The starting design is a 67-residue minibinder with three helices, two of which lie against strands and loops of its target, a peptidase A2 domain-containing protein from a Chloroflexota bacterium. All structures and binding outcomes here come from computation, and none has been measured.

Target sequence: MPRARGYFRGGRRRPYIRVRVLLPGLGVAGVIPFLVDTGADTTTIHWGDRRLLTTQDGSRLSPDVLIPEFTQALGIASTPVEYGRQPAVLVFSTEDGPSWVVGARVNIELAPSSIEVPSLLGRDVLSEARMDFNMPADDLVLDWAVA

Starting binder sequence: SQFMDLLKKFNKVMMRVKHFPGERRLSDLSARLADAALEFHATGKQSKLEEALRIIEKLEARIRELQ

On helix 1, binder F3, M4, L7 and F10 cover a largely nonpolar patch that includes target L22, P24, L26, G27 and V89. On helix 2, binder A34 meets target V101, binder D35 and L38 meet target R20, and binder F40 and H41 sit against the target loop running from T54 to Q56. Each variant is compared with the working design, the best so far, which at first is this one.

Variant 1 changes D to S at position 35 and E to Q at position 60. Binder D35 forms a salt bridge with target R20 and a hydrogen bond to target S99, while E60, on helix 3, has no lasting target contact. What does removing both charges do?

Result: Predicted affinity falls, and neither mutation is kept. S35 only grazes target R20, V91 and S99, Q60 stays off the interface, and binder E39 takes up a salt bridge with R20. With that bridge replaced and two mutations made together, the cause is uncertain.

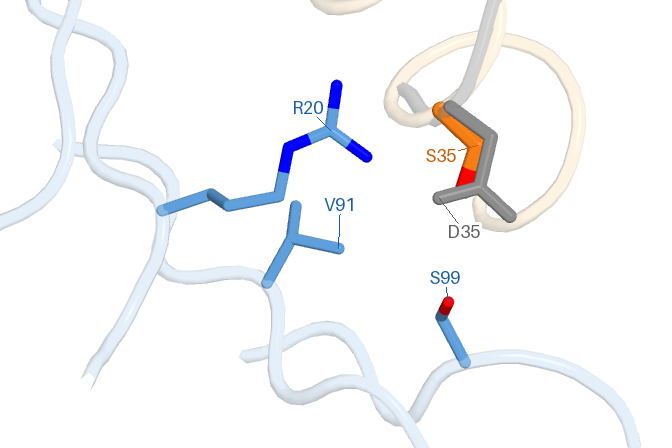
D to S at position 35 beside target R20, V91 and S99, with the old side chain gray, the new one orange and target residues blue. Throughout, dashed lines are the polar contacts of just the one model drawn; some don't hold up in repeat predictions, and the text doesn't count them.

Variant 2 changes L to M at position 7 and H to L at position 41. Binder L7 rests on target L22, P24 and G27. Binder H41 lies against target A29 and Q56 and hydrogen-bonds to the backbone of T54. How do the nonpolar replacements fare?

Result: Predicted affinity falls sharply, and the pair is dropped. No reliable bound arrangement emerges, so there are no new contacts to read. Leucine cannot make histidine's hydrogen bond, but either mutation could be responsible.

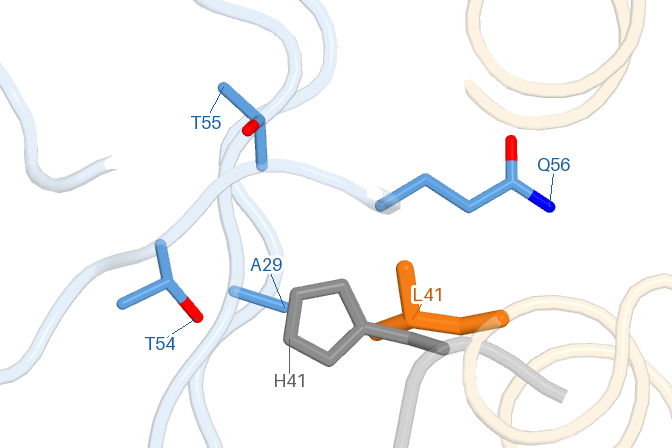
H to L at position 41, with target A29, T54, T55 and Q56.

Variant 3 changes N to Q at position 11 and F to K at position 40. Binder N11 just brushes target P24, while binder F40 leans on target Q56 and hydrogen-bonds to it through the backbone. What follows from a longer amide and a new charge?

Result: There is a large fall in predicted affinity, so the working design stands. The binder sits differently, with Q11 skimming target V102 and G103 and K40 holding no contact. Losing the ring against target Q56 may contribute, though that mutation is not isolated.

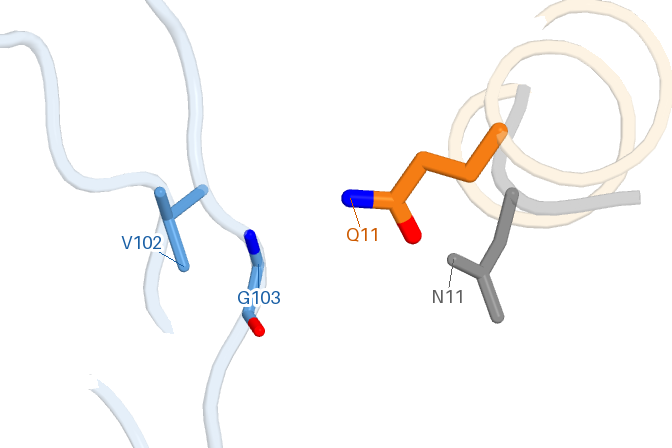
N to Q at position 11 near target V102 and G103, with the old binder laid onto the new pose.

Variant 4 changes only H to F at position 41. Can a different ring serve where histidine meets target A29, Q56 and the T54 backbone?

Result: Predicted affinity falls steeply, and the mutation is discarded. The binder cannot be placed with confidence. Phenylalanine is larger and lacks ring nitrogens, which suggests that this site depends on histidine's hydrogen bond, its fit, or both.

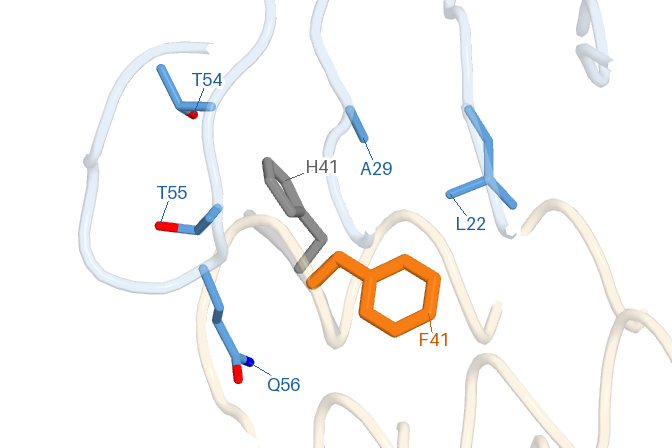
H to F at position 41, laid onto the earlier design's pose, with target L22, A29 and T54 to Q56.

Variant 5 changes N to L at position 11, on helix 1. How does a nonpolar side chain of similar size do where asparagine hardly reaches target P24?

Result: Predicted affinity rises greatly, and L11 enters the working design. It nestles against target P24 and P87, whose nonpolar rings probably suit leucine better than a polar amide. Nearby, binder F3 gains target V28 and A29, and binder F10 trades target L22 for V101. Binder L7 loses target G27, and binder A34 loses target V101.

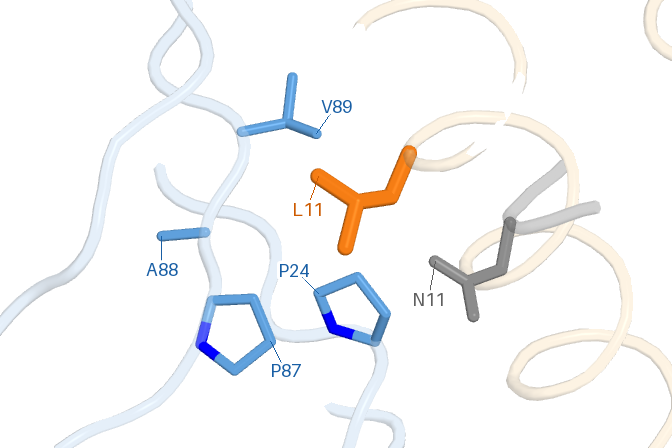
N to L at position 11, with target P24, P87, A88 and V89.

Variant 6 changes L to M at position 7 and G to Y at position 44. Binder L7 now touches target L22 and P24, and G44, in a binder loop, grazes target Q56. What comes of a more flexible chain and an added ring?

Result: Predicted affinity falls a long way, and both mutations are left behind. There is no dependable pose. Methionine may fit less well than branched leucine, or the loop may need glycine's backbone freedom.

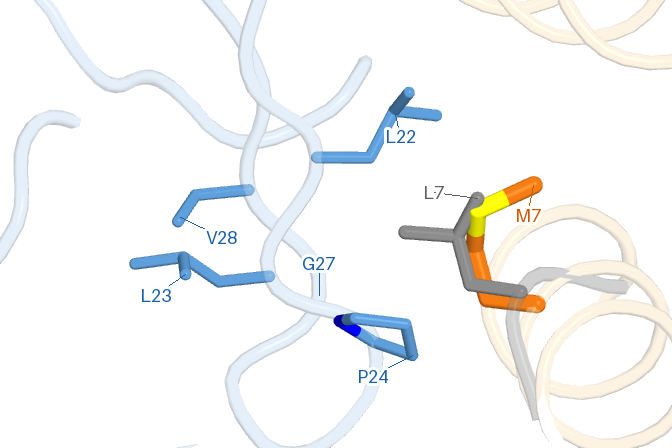
L to M at position 7, with target L22, P24, G27 and V28.

Variant 7 changes F to M at position 3. Binder F3 spans target G27, V28, A29 and Q56. How does methionine compare?

Result: Predicted affinity falls, so F3 stays. M3 retains only target Q56, although binder L7 picks up target G27 and binder H41 picks up target T55. A broad, flat ring likely covers this strand better than a thin chain.

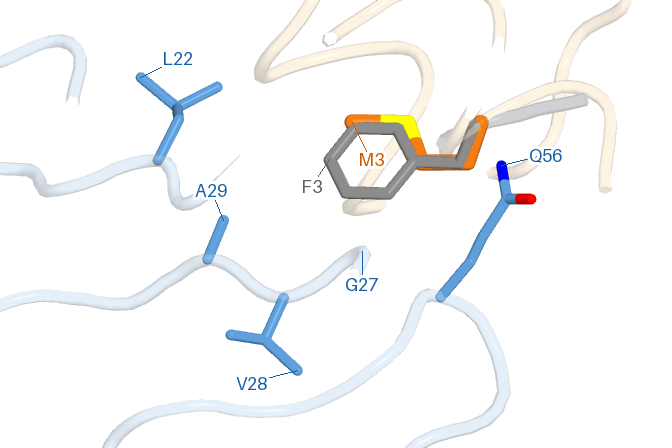
F to M at position 3, with target G27, V28, A29 and Q56.

Variant 8 changes F to K at position 10 and L to K at position 11. Binder F10 lies on target V89 and V101, and binder L11 on target P24 and P87. What happens with lysine at both?

Result: The fall in predicted affinity is large, and the working design is retained. No trustworthy placement is found. Burying two charges against valines and prolines would probably cost them their water with little in return.

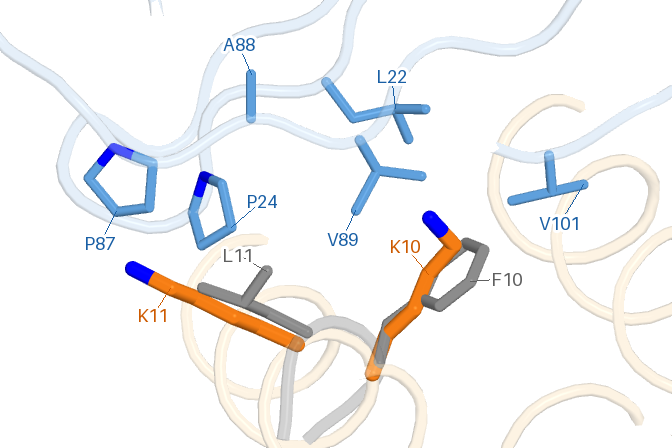
F to K at position 10 and L to K at position 11, laid onto the earlier design's pose, with target P24, P87, V89 and V101.

Variant 9 changes R to K at position 54. Binder R54, on helix 3, makes no persistent contact with the target. Does the kind of positive side chain matter?

Result: Predicted affinity holds about level, and R54 remains. K54 is also away from the interface, which, with the charge preserved, likely explains the indifference.

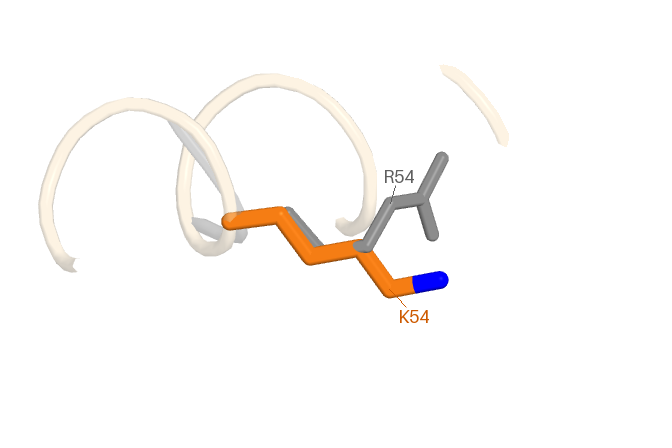
R to K at position 54, with no target residue close enough to draw.

Variant 10 changes L to I at position 11 and S to V at position 27. Binder L11 touches target P24 and P87, while S27, on helix 2, scarcely meets target W100. What do two beta-branched side chains bring?

Result: Predicted affinity rises, and both mutations are carried forward. I11 contacts target P24, V89 and G103, and V27 settles on target W100. Binder M15 also reaches target G103, binder R24 reaches target V146, and binder G22 forms a backbone-to-backbone hydrogen bond with target A147. Valine plausibly suits the tryptophan ring better than serine does, but the credit cannot be divided between the mutations.

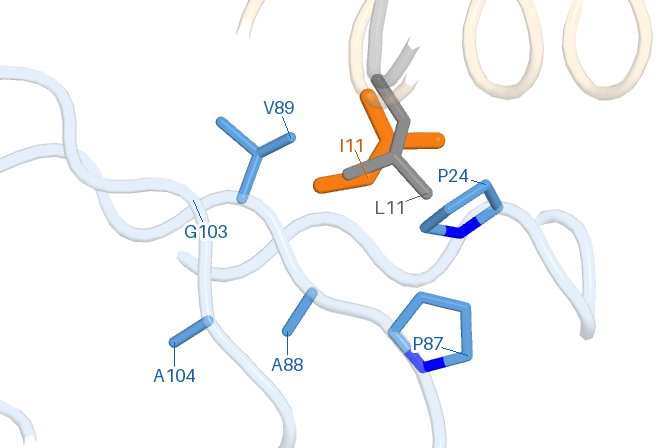
L to I at position 11, with target P24, P87, V89 and G103.

Variant 11 changes F to Y at position 40. Binder F40 both presses on target Q56 and makes a backbone hydrogen bond to it. What does an added hydroxyl do?

Result: Predicted affinity is essentially unchanged, and F40 is kept. Y40 preserves both interactions, while binder F3 loses target A29. The hydroxyl appears to add little to what the ring and backbone provide.

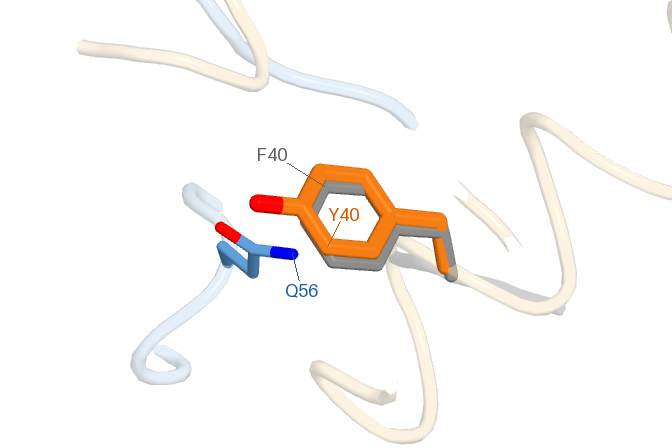
F to Y at position 40, with target Q56.

Variant 12 changes D to A at position 35. In the current working design, binder D35 only brushes target R20 and S99. How does trimming it to a methyl group play out?

Result: Predicted affinity stays much the same, and the mutation is not adopted. A35 has no regular contact, and binder V27 gains target P98. The charge seems dispensable here, a reason for caution in blaming variant 1 on its loss.

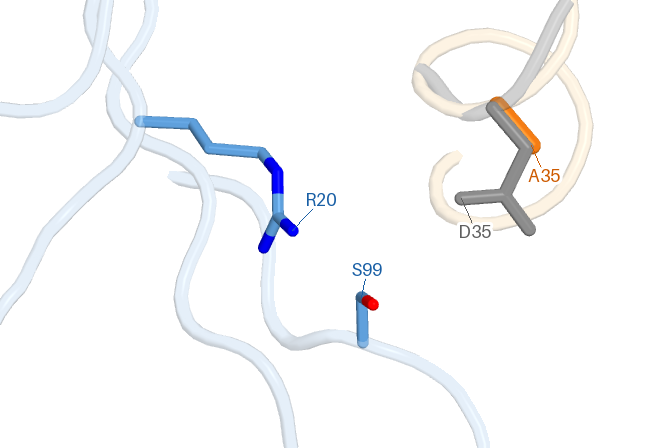
D to A at position 35, with target R20 and S99.

Variant 13 changes Q to E at position 2 and M to I at position 14, both on helix 1. Binder Q2 has no stable partner on the target, and binder M14 rests on target V101. Where does predicted affinity go?

Result: It hardly moves, and the working design stands. E2 remains out of contact and I14 still meets target V101, so either nonpolar side chain seems adequate there.

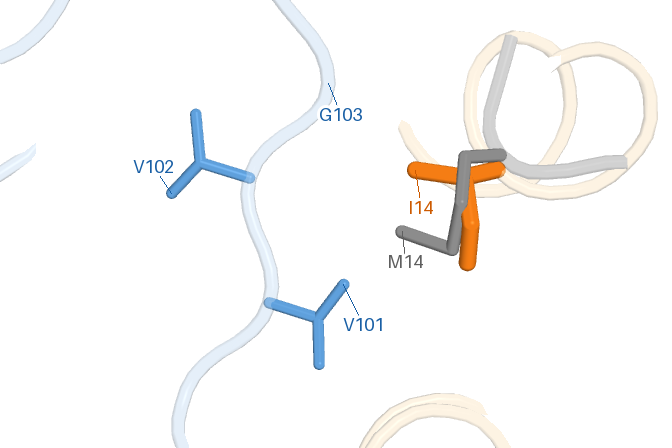
M to I at position 14, with target V101, V102 and G103.

Variant 14 changes I to F at position 11 and R to K at position 54. Binder I11 sits on target P24, V89 and G103, and binder R54 is off the interface. What is the effect of more bulk at 11?

Result: Little changes in predicted affinity, and neither mutation is taken up. F11 touches target P24, P87, A88 and V89, while K54 stays clear. Binder K8 gains target P24 and binder K18 forms a salt bridge with target E128, but binder F3 and M4 lose target A29 and G25, respectively. These gains and losses may cancel.

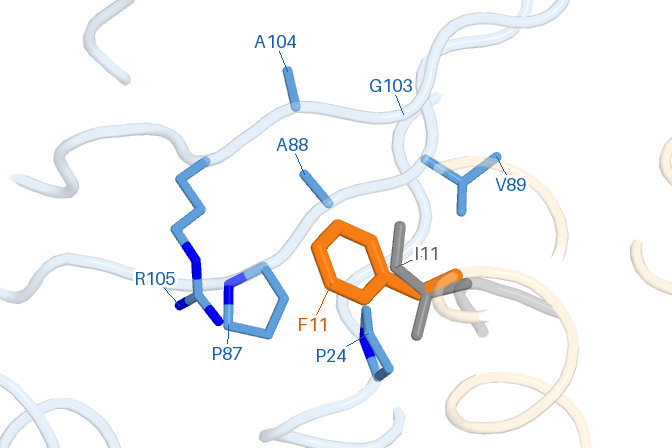
I to F at position 11, with target P24, P87, A88, V89 and G103.

Variant 15 changes G to F at position 22 and S to W at position 30. Binder G22, in a loop, hydrogen-bonds to the backbone of target A147, and binder S30 touches target V101. How do large rings fare at these positions?

Result: Predicted affinity falls, and the small residues stay. W30 reaches target V89 and V101, but F22 lacks the hydrogen bond and the binder shifts. Binder L7 and F10 gain contacts, while binder F3 loses target V28 and A29 and binder M4 loses target G25. Either ring may be disturbing the overall fit.

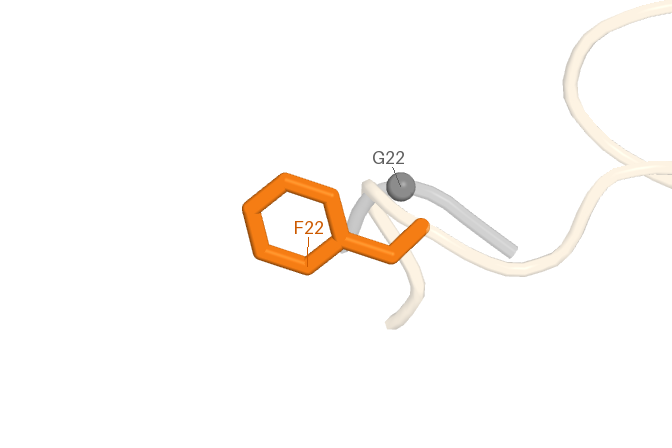
G to F at position 22, with the old binder laid onto the new pose and no target residue close enough to draw.

Variant 16 changes H to L at position 41, this time alone. Binder H41 lies against target A29 and hydrogen-bonds to the T54 backbone. What does leucine do in this setting?

Result: Predicted affinity falls heavily, so H41 remains. L41 meets only target Q56. Binder F3 loses target V28 and A29 and binder F40 no longer leans on target Q56, though binder K18 gains a salt bridge with target E128. As with phenylalanine, the missing hydrogen bond is a likely cause.

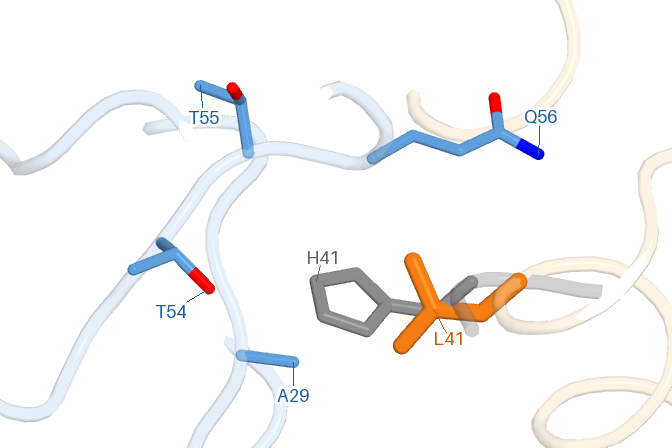
H to L at position 41, beside target A29, T54, T55 and Q56.

Variant 17 changes A to L at position 37 and L to F at position 38. Binder A37 grazes target L22, and binder L38 rests on target R20 and L22. What does enlarging both achieve?

Result: Predicted affinity falls sharply, and the pair is set aside. L37 finds no lasting contact, while F38 spreads over target R20, V21, L22, A29 and G30. Binder F10, I11 and M15 lose target V101, V89 and G103, respectively, so extra bulk on helix 2 may prop helix 1 away.

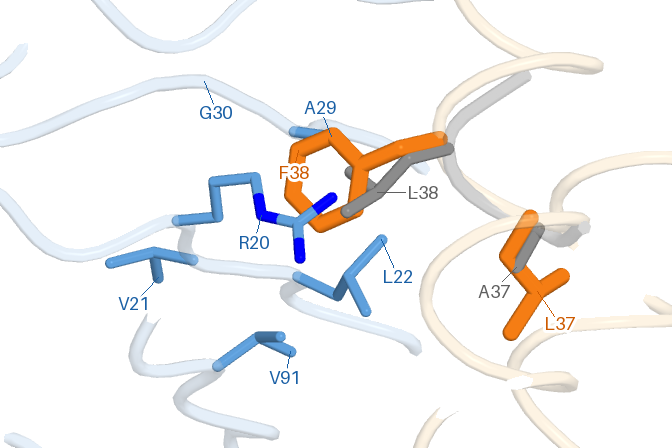
A to L at position 37 and L to F at position 38, with target R20, V21, L22, A29, G30 and V91.

The best design overall is variant 10, whose predicted affinity is far above that of the start and whose interface is modelled with confidence. It differs from the start by N to I at position 11 and S to V at position 27.

Final binder sequence: SQFMDLLKKFIKVMMRVKHFPGERRLVDLSARLADAALEFHATGKQSKLEEALRIIEKLEARIRELQ

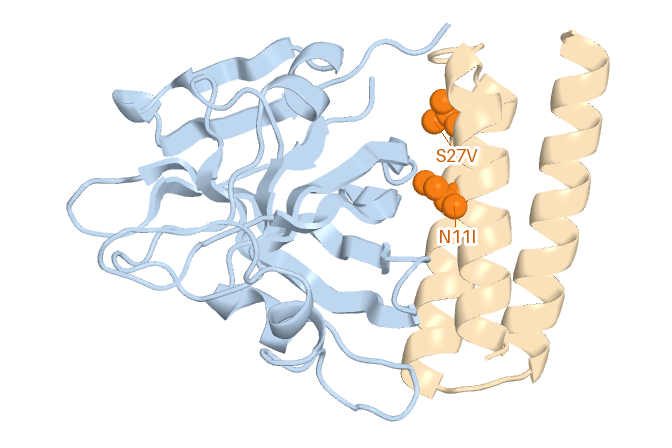
The whole final complex, with the target pale blue, the binder pale orange and side chains that differ from the start as orange spheres.

Against this target, the predictions favor a continuous nonpolar face on helix 1. The clearest gain comes from a hydrophobic residue at binder position 11, beside target P24, where leucine, isoleucine and phenylalanine all serve. Position 3 prefers phenylalanine to methionine over the target strand from G27 to A29. Binder M4, L7, F10, M14 and M15 complete the face, with isoleucine tolerated at 14.

On helix 2, the predictions favor histidine at position 41, hydrogen-bonded to the backbone of target T54, and phenylalanine or tyrosine at 40, against target Q56. Valine at 27, on target W100, belongs to the best combination, though its own share is unknown. Alanine at 35 and lysine at 54 make little difference.

The predictions argue against replacing binder H41 with leucine or phenylalanine. On the less direct evidence of paired mutations, they also disfavor lysine at binder positions 10, 11 and 40, methionine at 7, large rings at 22, 30 and 44, and extra bulk at 37 and 38. A larger side chain can add contacts locally while the interface loses others elsewhere.